The target is a PBP domain-containing protein from Oceanospirillales, possibly just one domain of it.

Target sequence: MHPIWRSLPLILLLMLLTRSGALYAEQTQIIAHPGVPVSYLSFQQLKAIFTSKQSVWPTGERISLFVLPASHPLQKAFCAEQMRLYCYQLERSWQRLLYSGFGTPPQQVEDERQLVQKVASTPGAIGFARKDYVDTQIKIIRVR

Starting nanobody, numbered sequentially along the chain: EVQLVESGGGLVQAGGSLRLSCVASGITLSGYDMAWYRQPPGNERDWVATIGDGYTFYADSVKGRFTVSRDNAKNTLYLQMNSLEPEDTATYYCWDQDDQIWGQGTLVTVSS

The two are predicted to dock like this:
Amino acid sequence: MHPIWRSLPLILLLMLLTRSGALYAEQTQIIAHPGVPVSYLSFQQLKAIFTSKQSVWPTGERISLFVLPASHPLQKAFCAEQMRLYCYQLERSWQRLLYSGFGTPPQQVEDERQLVQKVASTPGAIGFARKDYVDTQIKIIRVR
Amino acid sequence: EVQLVESGGGLVQAGGSLRLSCVASGITLSGYDMAWYRQPPGNERDWVATIGDGYTFYADSVKGRFTVSRDNAKNTLYLQMNSLEPEDTATYYCWDQDDQIWGQGTLVTVSS
């Protein structure tokens, strides 16, 4: 009488490991300075803004983009979830602007707290944060 | 056609109060995100306050003195301005964030 149940804990552990990986997927939201004159963006408008194809708000104010380094997990989540592209594609679009002399590349900050703080304090600013981030000094932009 | 008409501007002494109104037509304000902007003489248009569904935001220069509100039954946006200062002198505009439409503006002059 030897133990069929010795393999059960290993199988259950493997199932838990695979499920745990899925449970850690990040979710992102678009955040903006409260003075930004829109509350909604279409997917196409969001792409135009974050690729710097659109550089002004409808009121004429300049758009200030804040992002994280491409290696940062939240930046990768933003690229995949909100932009539906790899972050190197987004970086390529910014490098094209810099090389051509058109537009201003996004301002890179080091972590989410700095990103949220810069957005909250910079008129015309837009960025992103984790979906569960709570801050009373930022506006949440709904996409689509 | 969406139209926004501001009123309630005028001349007021420093320390005084005014309430601005923005009457909307062609939309129902309920569920819209609306804002107040102001343009001081010879300067750019500056953001003042935003009201949305369950939230309000204020520029630092007006926090604690100005209150944005709305009356959905009257389809009207309000800006209550208290403790007015000469630097609050400007033409005040309401802005419809959803339709991207400006009102005509109402002039506020704060004298010393």
């Amino acid at each position: 009488m030897h133990p069929i149940w010795r393999s059960l804990p290993l199988i259950l552990l493997l199932m838990l490991l695979t499920r745990s990986g899925a449970l850690y997927a990040e979710q992102t939201q678009i955040i903006a300075h409260p003075g930004v004159p829109v509350s909604y963006l279409s997917f196409q408008q969001l792409k135009a803004i974050f690729t710097s194809k659109q550089s002004v708000w409808p009121t004429g104010e300049r758009i200030s983009l804040f992002v994280l380094p491409a290696s940062h997990p939240l930046q990768k989540a933003f690229c995949a979830e909100q932009m539906r592209l790899y972050c190197y594609q987004l970086e390529r679009s910014w490098q094209r602007l810099l090389y051509s002399g058109f537009g201003t590349p996004p301002q890179q900050v080091e972590d989410e707290r700095q990103l949220v703080q810069k957005v909250a304090s910079t008129p015309g600013a837009i960025g992103f944060a984790r979906k569960d981030y709570v801050d009373t000094q930022i506006k949440i932009i709904r996409v689509r | 056609e969406v139209q926004l008409v501001e009123s309630g501007g005028g001349l007021v002494q420093a320390g005084g109060s005014l309430r601005l109104s923005c009457v909307a037509s062609g939309i129902t304000l309920s569920g819209y995100d609306m804002a107040w902007y102001r343009q001081p003489p010879g300067n750019e248009r500056d953001w003042v306050a935003t009201i949305g569904d369950g939230y309000t935001f204020y520029a630092d220069s007006v926090k604690g003195r100005f209150t944005v509100s709305r009356d959905n039954a009257k389809n009207t946006l309000y800006l209550q301005m208290n403790s007015l200062e000469p630097e609050d002198t400007a033409t005040y505009y309401c802005w419809d964030q959803d339709d991207q439409i400006w009102g005509q503006g109402t002039l506020v002059t704060v004298s010393s």

All structures and binding effects described here are computed predictions, not measurements.

The first step is Y32D+Y55R, in the binder's CDR1 and CDR2. The starting design has no reliable pose, so neither tyrosine has known contacts. Predicted affinity is higher, and this variant becomes the reference. R55 hydrogen-bonds to the backbone of target D135, T136 and I138, while D32 makes no lasting contact. Arginine's long side chain is well suited to reaching backbone carbonyls and may help settle the pose, though the two changes cannot be separated.

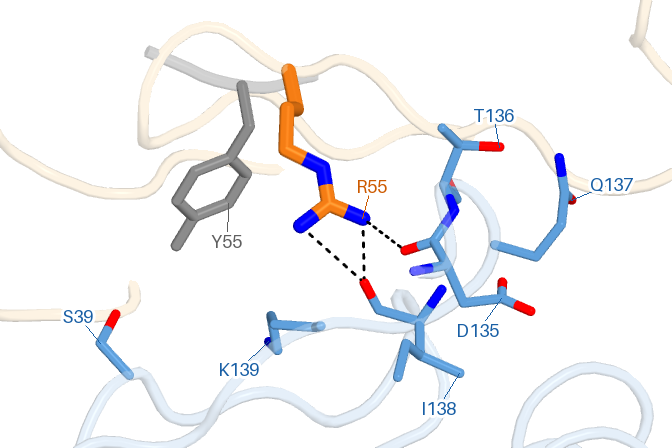
Y55R near target D135, T136 and I138, with the old side chain gray, the new one orange and target residues blue. Throughout, dashed lines are the polar contacts of just the one model drawn; the description keeps to bonds found in a majority of the models.

Next comes T50R+F57R, both in CDR2. T50 hydrogen-bonds to the backbone of target P34, and F57 rests against target P34, Q137 and I138. The variant ranks far worse and is dropped. It has no dependable pose. Long, charged side chains probably fit poorly around the proline and isoleucine, but either change could be responsible.

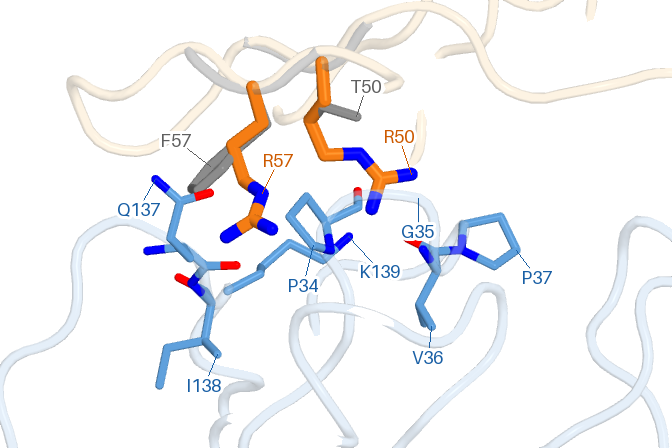
T50R+F57R overlaid on the earlier pose, near target P34, Q137 and I138.

F57L+Q97Y replaces the same phenylalanine along with Q97 in CDR3, which lies against target P37 and V38 and hydrogen-bonds to target S39 and K139. The pair is predicted to destabilize the complex severely, so the reference stays. The model cannot place this binder with confidence. Leucine lacks the flat ring, and tyrosine may be too bulky and rigid to make glutamine's hydrogen bonds.

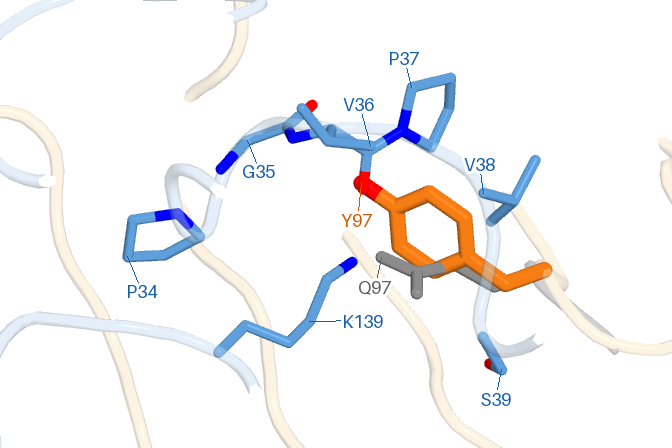
Q97Y overlaid on the earlier pose, beside target P37, V38, S39 and K139.

In D53E+Q97D, that glutamine changes together with CDR2's D53, which forms a salt bridge with target R142. Predicted affinity is far lower and the pair is discarded. No clear pose emerges. Glutamate keeps the charge at 53, which makes Q97D the likelier cause, although this step cannot establish that.

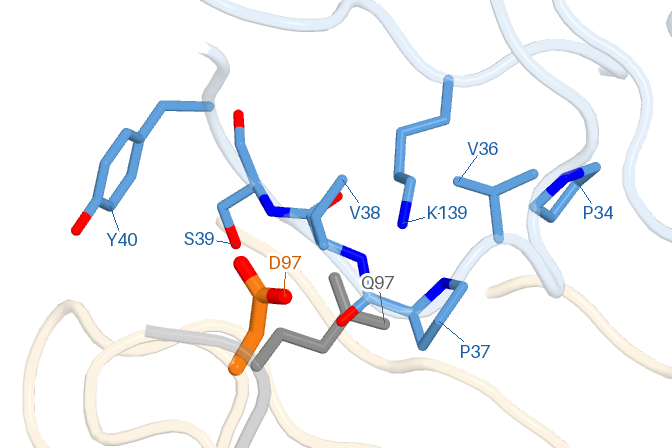
Q97D from the paired variant, overlaid on the earlier pose near target V38, S39 and K139.

The following step makes Q97D alone, at the residue touching target P37, V38, S39 and K139. It too ranks far worse and is not kept. The pose is again uncertain, so Q97D is enough to account for the previous result, and the effect of D53E remains unknown. A negative charge might seem a good match for the target's lysine, but aspartate is shorter than glutamine and its side chain cannot donate a hydrogen bond, which probably matters more here.

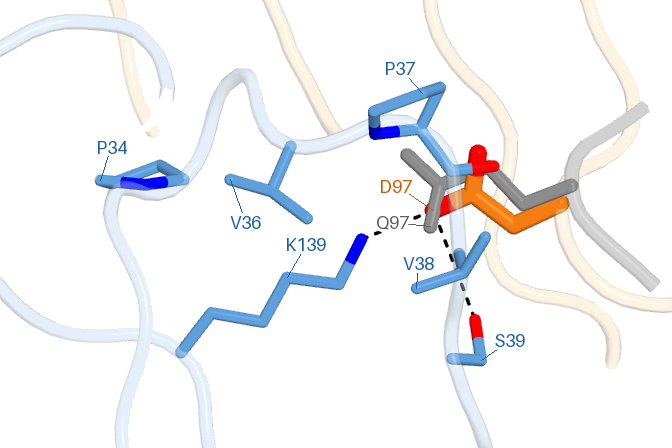
Q97D near target P37, V38, S39 and K139.

D33A+D98R changes two binder aspartates that hydrogen-bond to target S39: D33 in CDR1, which also presses against that serine, and D98 in CDR3. Predicted affinity falls sharply, and the reference is unchanged. Without a trustworthy pose there are no new contacts to read. The loss of either acid could be the cause.

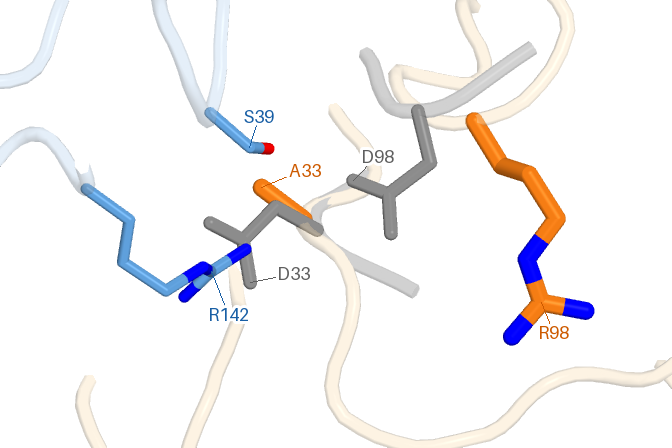
D33A+D98R overlaid on the earlier pose, with target S39 and R142.

R55L replaces the CDR2 arginine that bonds to the backbone of target D135, T136 and I138. The variant ranks far worse and is set aside. It has no well-defined pose. Leucine's side chain cannot form hydrogen bonds, which suggests that this reference relies on the polar contacts at 55.

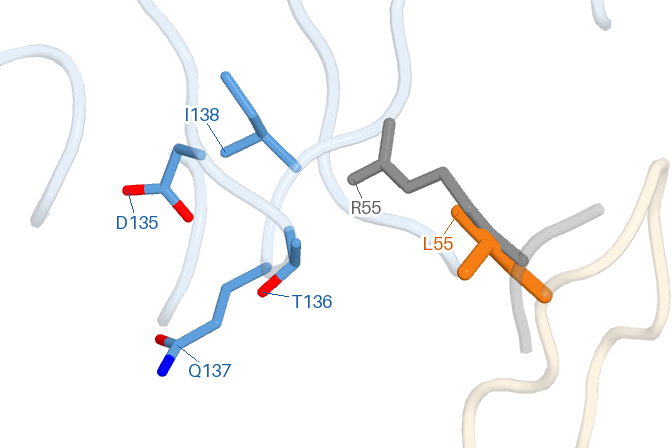
R55L beside target D135, T136 and I138.

R55P puts proline in place of the same arginine and its links to the target backbone. This is predicted to destabilize the complex greatly, and R55 stays. Again no pose is reliable. Like leucine, proline offers no hydrogen-bond donor, and it may also distort CDR2.

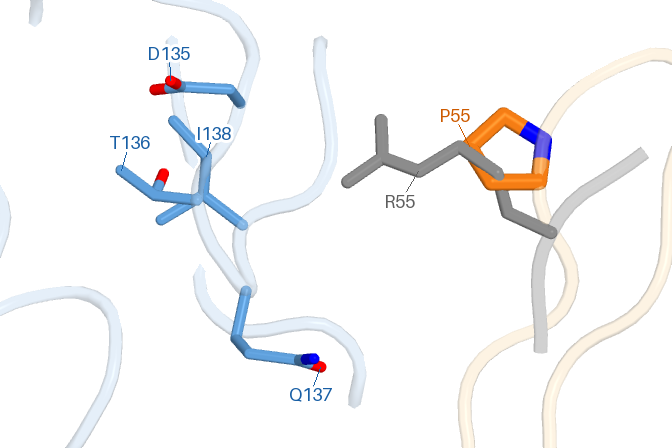
R55P beside target D135, T136 and I138.

F57G removes the CDR2 ring that sits against target P34, Q137 and I138. Predicted affinity is much lower, so the change is rejected. The binder loses its defined placement. As a lone change, it points to the importance of F57, probably for covering this largely nonpolar patch, though glycine could also loosen the binder's backbone.

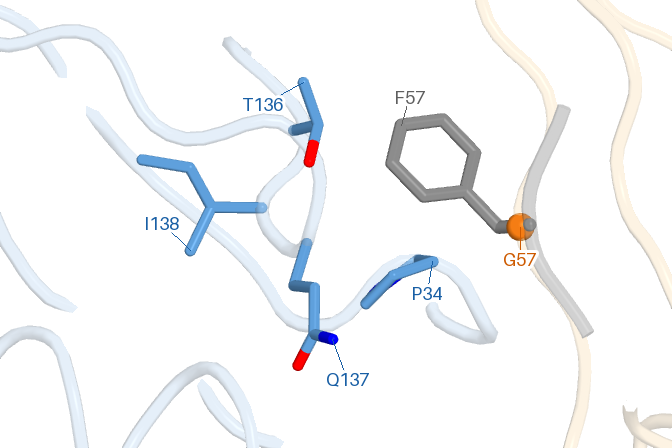
F57G near target P34, Q137 and I138.

D98R is then made by itself, replacing the CDR3 aspartate that hydrogen-bonds to target S39. It is predicted to stabilize the complex greatly, and the reference becomes Y32D+Y55R+D98R. R98 has no persistent contact with the target, so the contacts do not explain the gain. Removing one of several nearby acids may ease repulsion or favor a useful CDR3 shape. The result also implicates D33A in the poor ranking of D33A+D98R.

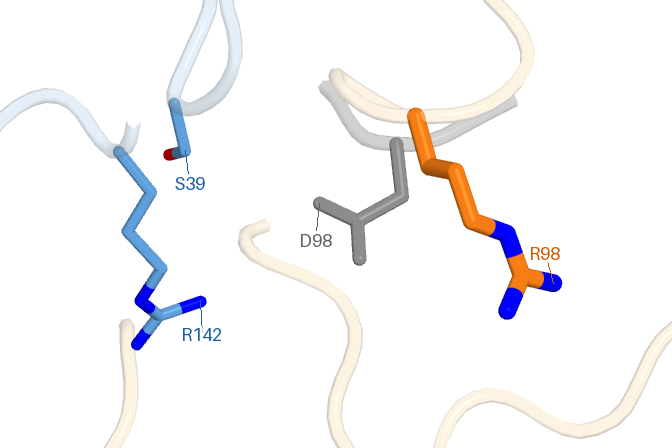
D98R with target S39 and R142.

R55Y+F57Y restores the starting tyrosine at 55 and adds a hydroxyl to the ring at 57. In the reference, R55 bonds to the backbone of target D135, T136 and I138 and leans on T136, while F57 contacts target P34, I138 and K139. The variant ranks far worse and is not carried forward. Y55 only grazes target S39, whereas Y57 keeps the ring's contacts and adds a hydrogen bond to the backbone of target I138. Binder D33 gains a salt bridge with target K139. Binder Q97 gains contact with target Y40 but loses P37 and its bond to K139, and binder T50 loses its bond to target P34. The interface rearranges, and the cost cannot be assigned to either change.

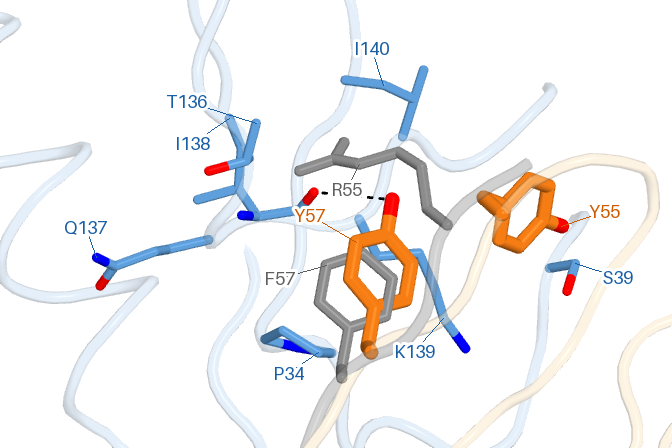
R55Y+F57Y among target P34, S39, T136, I138 and K139.

T50S+D53G shortens two CDR2 residues: T50, which bonds to the backbone of target P34, and D53, which pairs with target R142. Predicted affinity is lower, and the reference stands. S50 hardly reaches the proline despite keeping a hydroxyl, and G53 has no stable contact. Binder R55 also loses its bond to target D135 and its packing against T136, and binder F57 slips off target I138. Losing the salt bridge, the threonine's methyl group or both may loosen CDR2's hold.

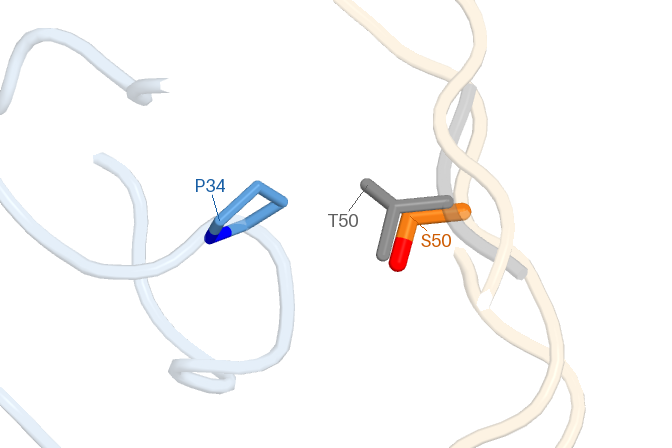
T50S next to target P34.

D33E+R55Y lengthens the CDR1 acid that touches and bonds to target S39, and replaces the arginine bonded to the backbone of target D135, T136 and I138. This variant ranks better and becomes the reference. E33 lies against target S39 and K139 and forms a salt bridge with the lysine, while Y55 just brushes S39. Binder Q97 now packs against target S39 and Y40, giving up P37 and its bond to K139, and binder T50 loses its bond to target P34.

R55 is therefore dispensable in this setting. Much the same rearrangement, including a salt bridge from position 33, appears with R55Y+F57Y, so the bridge alone does not explain the gain. Glutamate's extra reach may give a better fit, or the hydroxyl of Y57 may be the liability in that earlier pair.

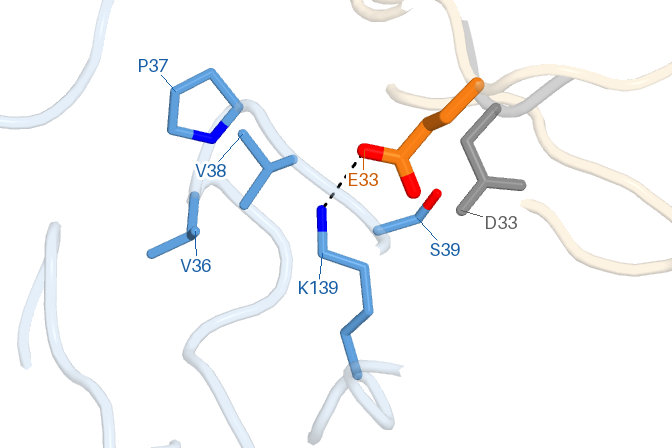
D33E near target V38, S39 and K139.

T50D+Y55I changes two CDR2 residues that now make only marginal contact, T50 with target P34 and Y55 with target S39. The pair is predicted to destabilize the complex severely and is dropped. No convincing pose remains. Such light contacts do not explain so large a loss, though a charge at 50 or a branched side chain at 55 might disturb CDR2.

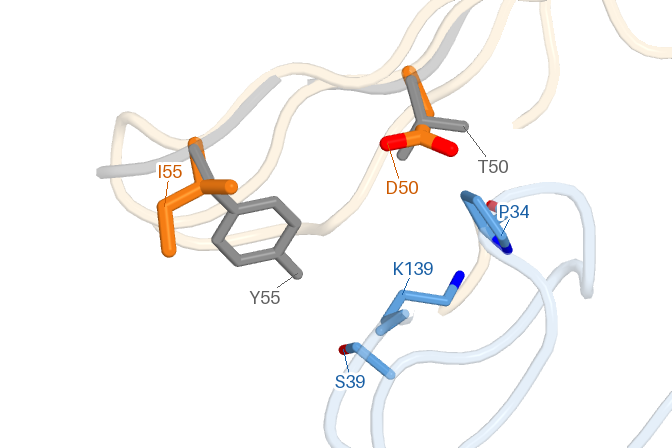
T50D+Y55I overlaid on the earlier pose, with target P34, S39 and K139.

T50I swaps the hydroxyl of that threonine, which scarcely touches target P34, for a larger nonpolar group. Predicted affinity is far lower, and T50 is retained. The pose is once more unresolved. Since every variant that replaces T50 ranks worse, its size and shape may help support the neighboring binding surface, although only this step tests the position alone.

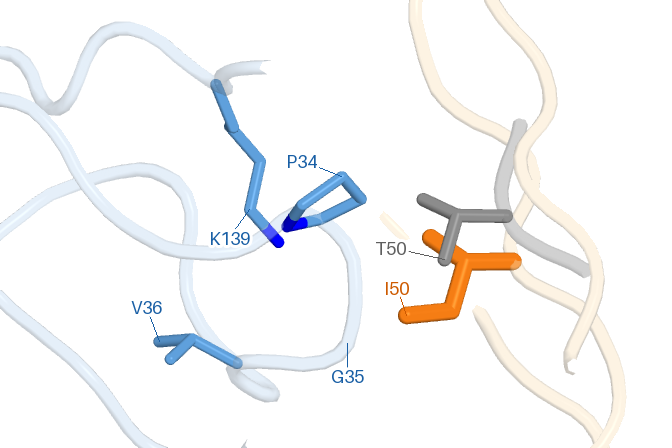
T50I near target P34, G35, V36 and K139.

The best design overall is Y32D+D33E+D98R, with position 55 back at tyrosine. It ranks far better than the start and has a confidently predicted interface.

Final sequence: EVQLVESGGGLVQAGGSLRLSCVASGITLSGDEMAWYRQPPGNERDWVATIGDGYTFYADSVKGRFTVSRDNAKNTLYLQMNSLEPEDTATYYCWDQRDQIWGQGTLVTVSS

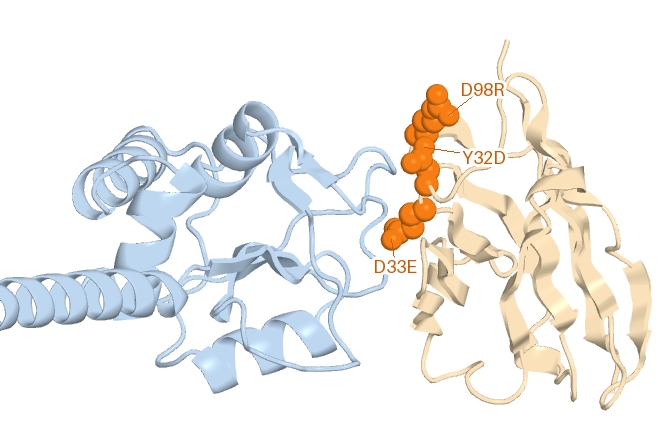
The whole final complex, with the target pale blue, the binder pale orange and side chains that differ from the start as orange spheres.

Against this target, the predictions favor a binder that covers the stretch from H33 to Y40, mostly loop, along with nearby I138 and K139, using aromatic rings and well-placed polar groups. Binder F57 covers target P34, I138 and K139. Glutamine at binder 97 packs along target V38 to Y40 and hydrogen-bonds to S39 and the Y40 backbone. An acid at binder 33, glutamate in the best design, meets target S39 and K139. Arginine is preferred to aspartate at binder 98, despite making no lasting contact.

Several untested binder residues complete the modelled interface. In the framework, W47 lies against target H33, P34 and G35, Y37 bonds to the backbone of target G35, and W102 touches target T59. In CDR3, W95 bonds to the backbone of target P37 and packs against P37, P58 and T59, while Q100 contacts target P58.

The predictions favor keeping threonine at binder 50 and, less certainly, aspartate at 53. Binder position 55 accommodates arginine or tyrosine depending on the other changes, while leucine and proline fare badly there, as does isoleucine in a pair. They also argue against stripping the ring from 57, putting aspartate at 97, or replacing the acid at 33 with alanine.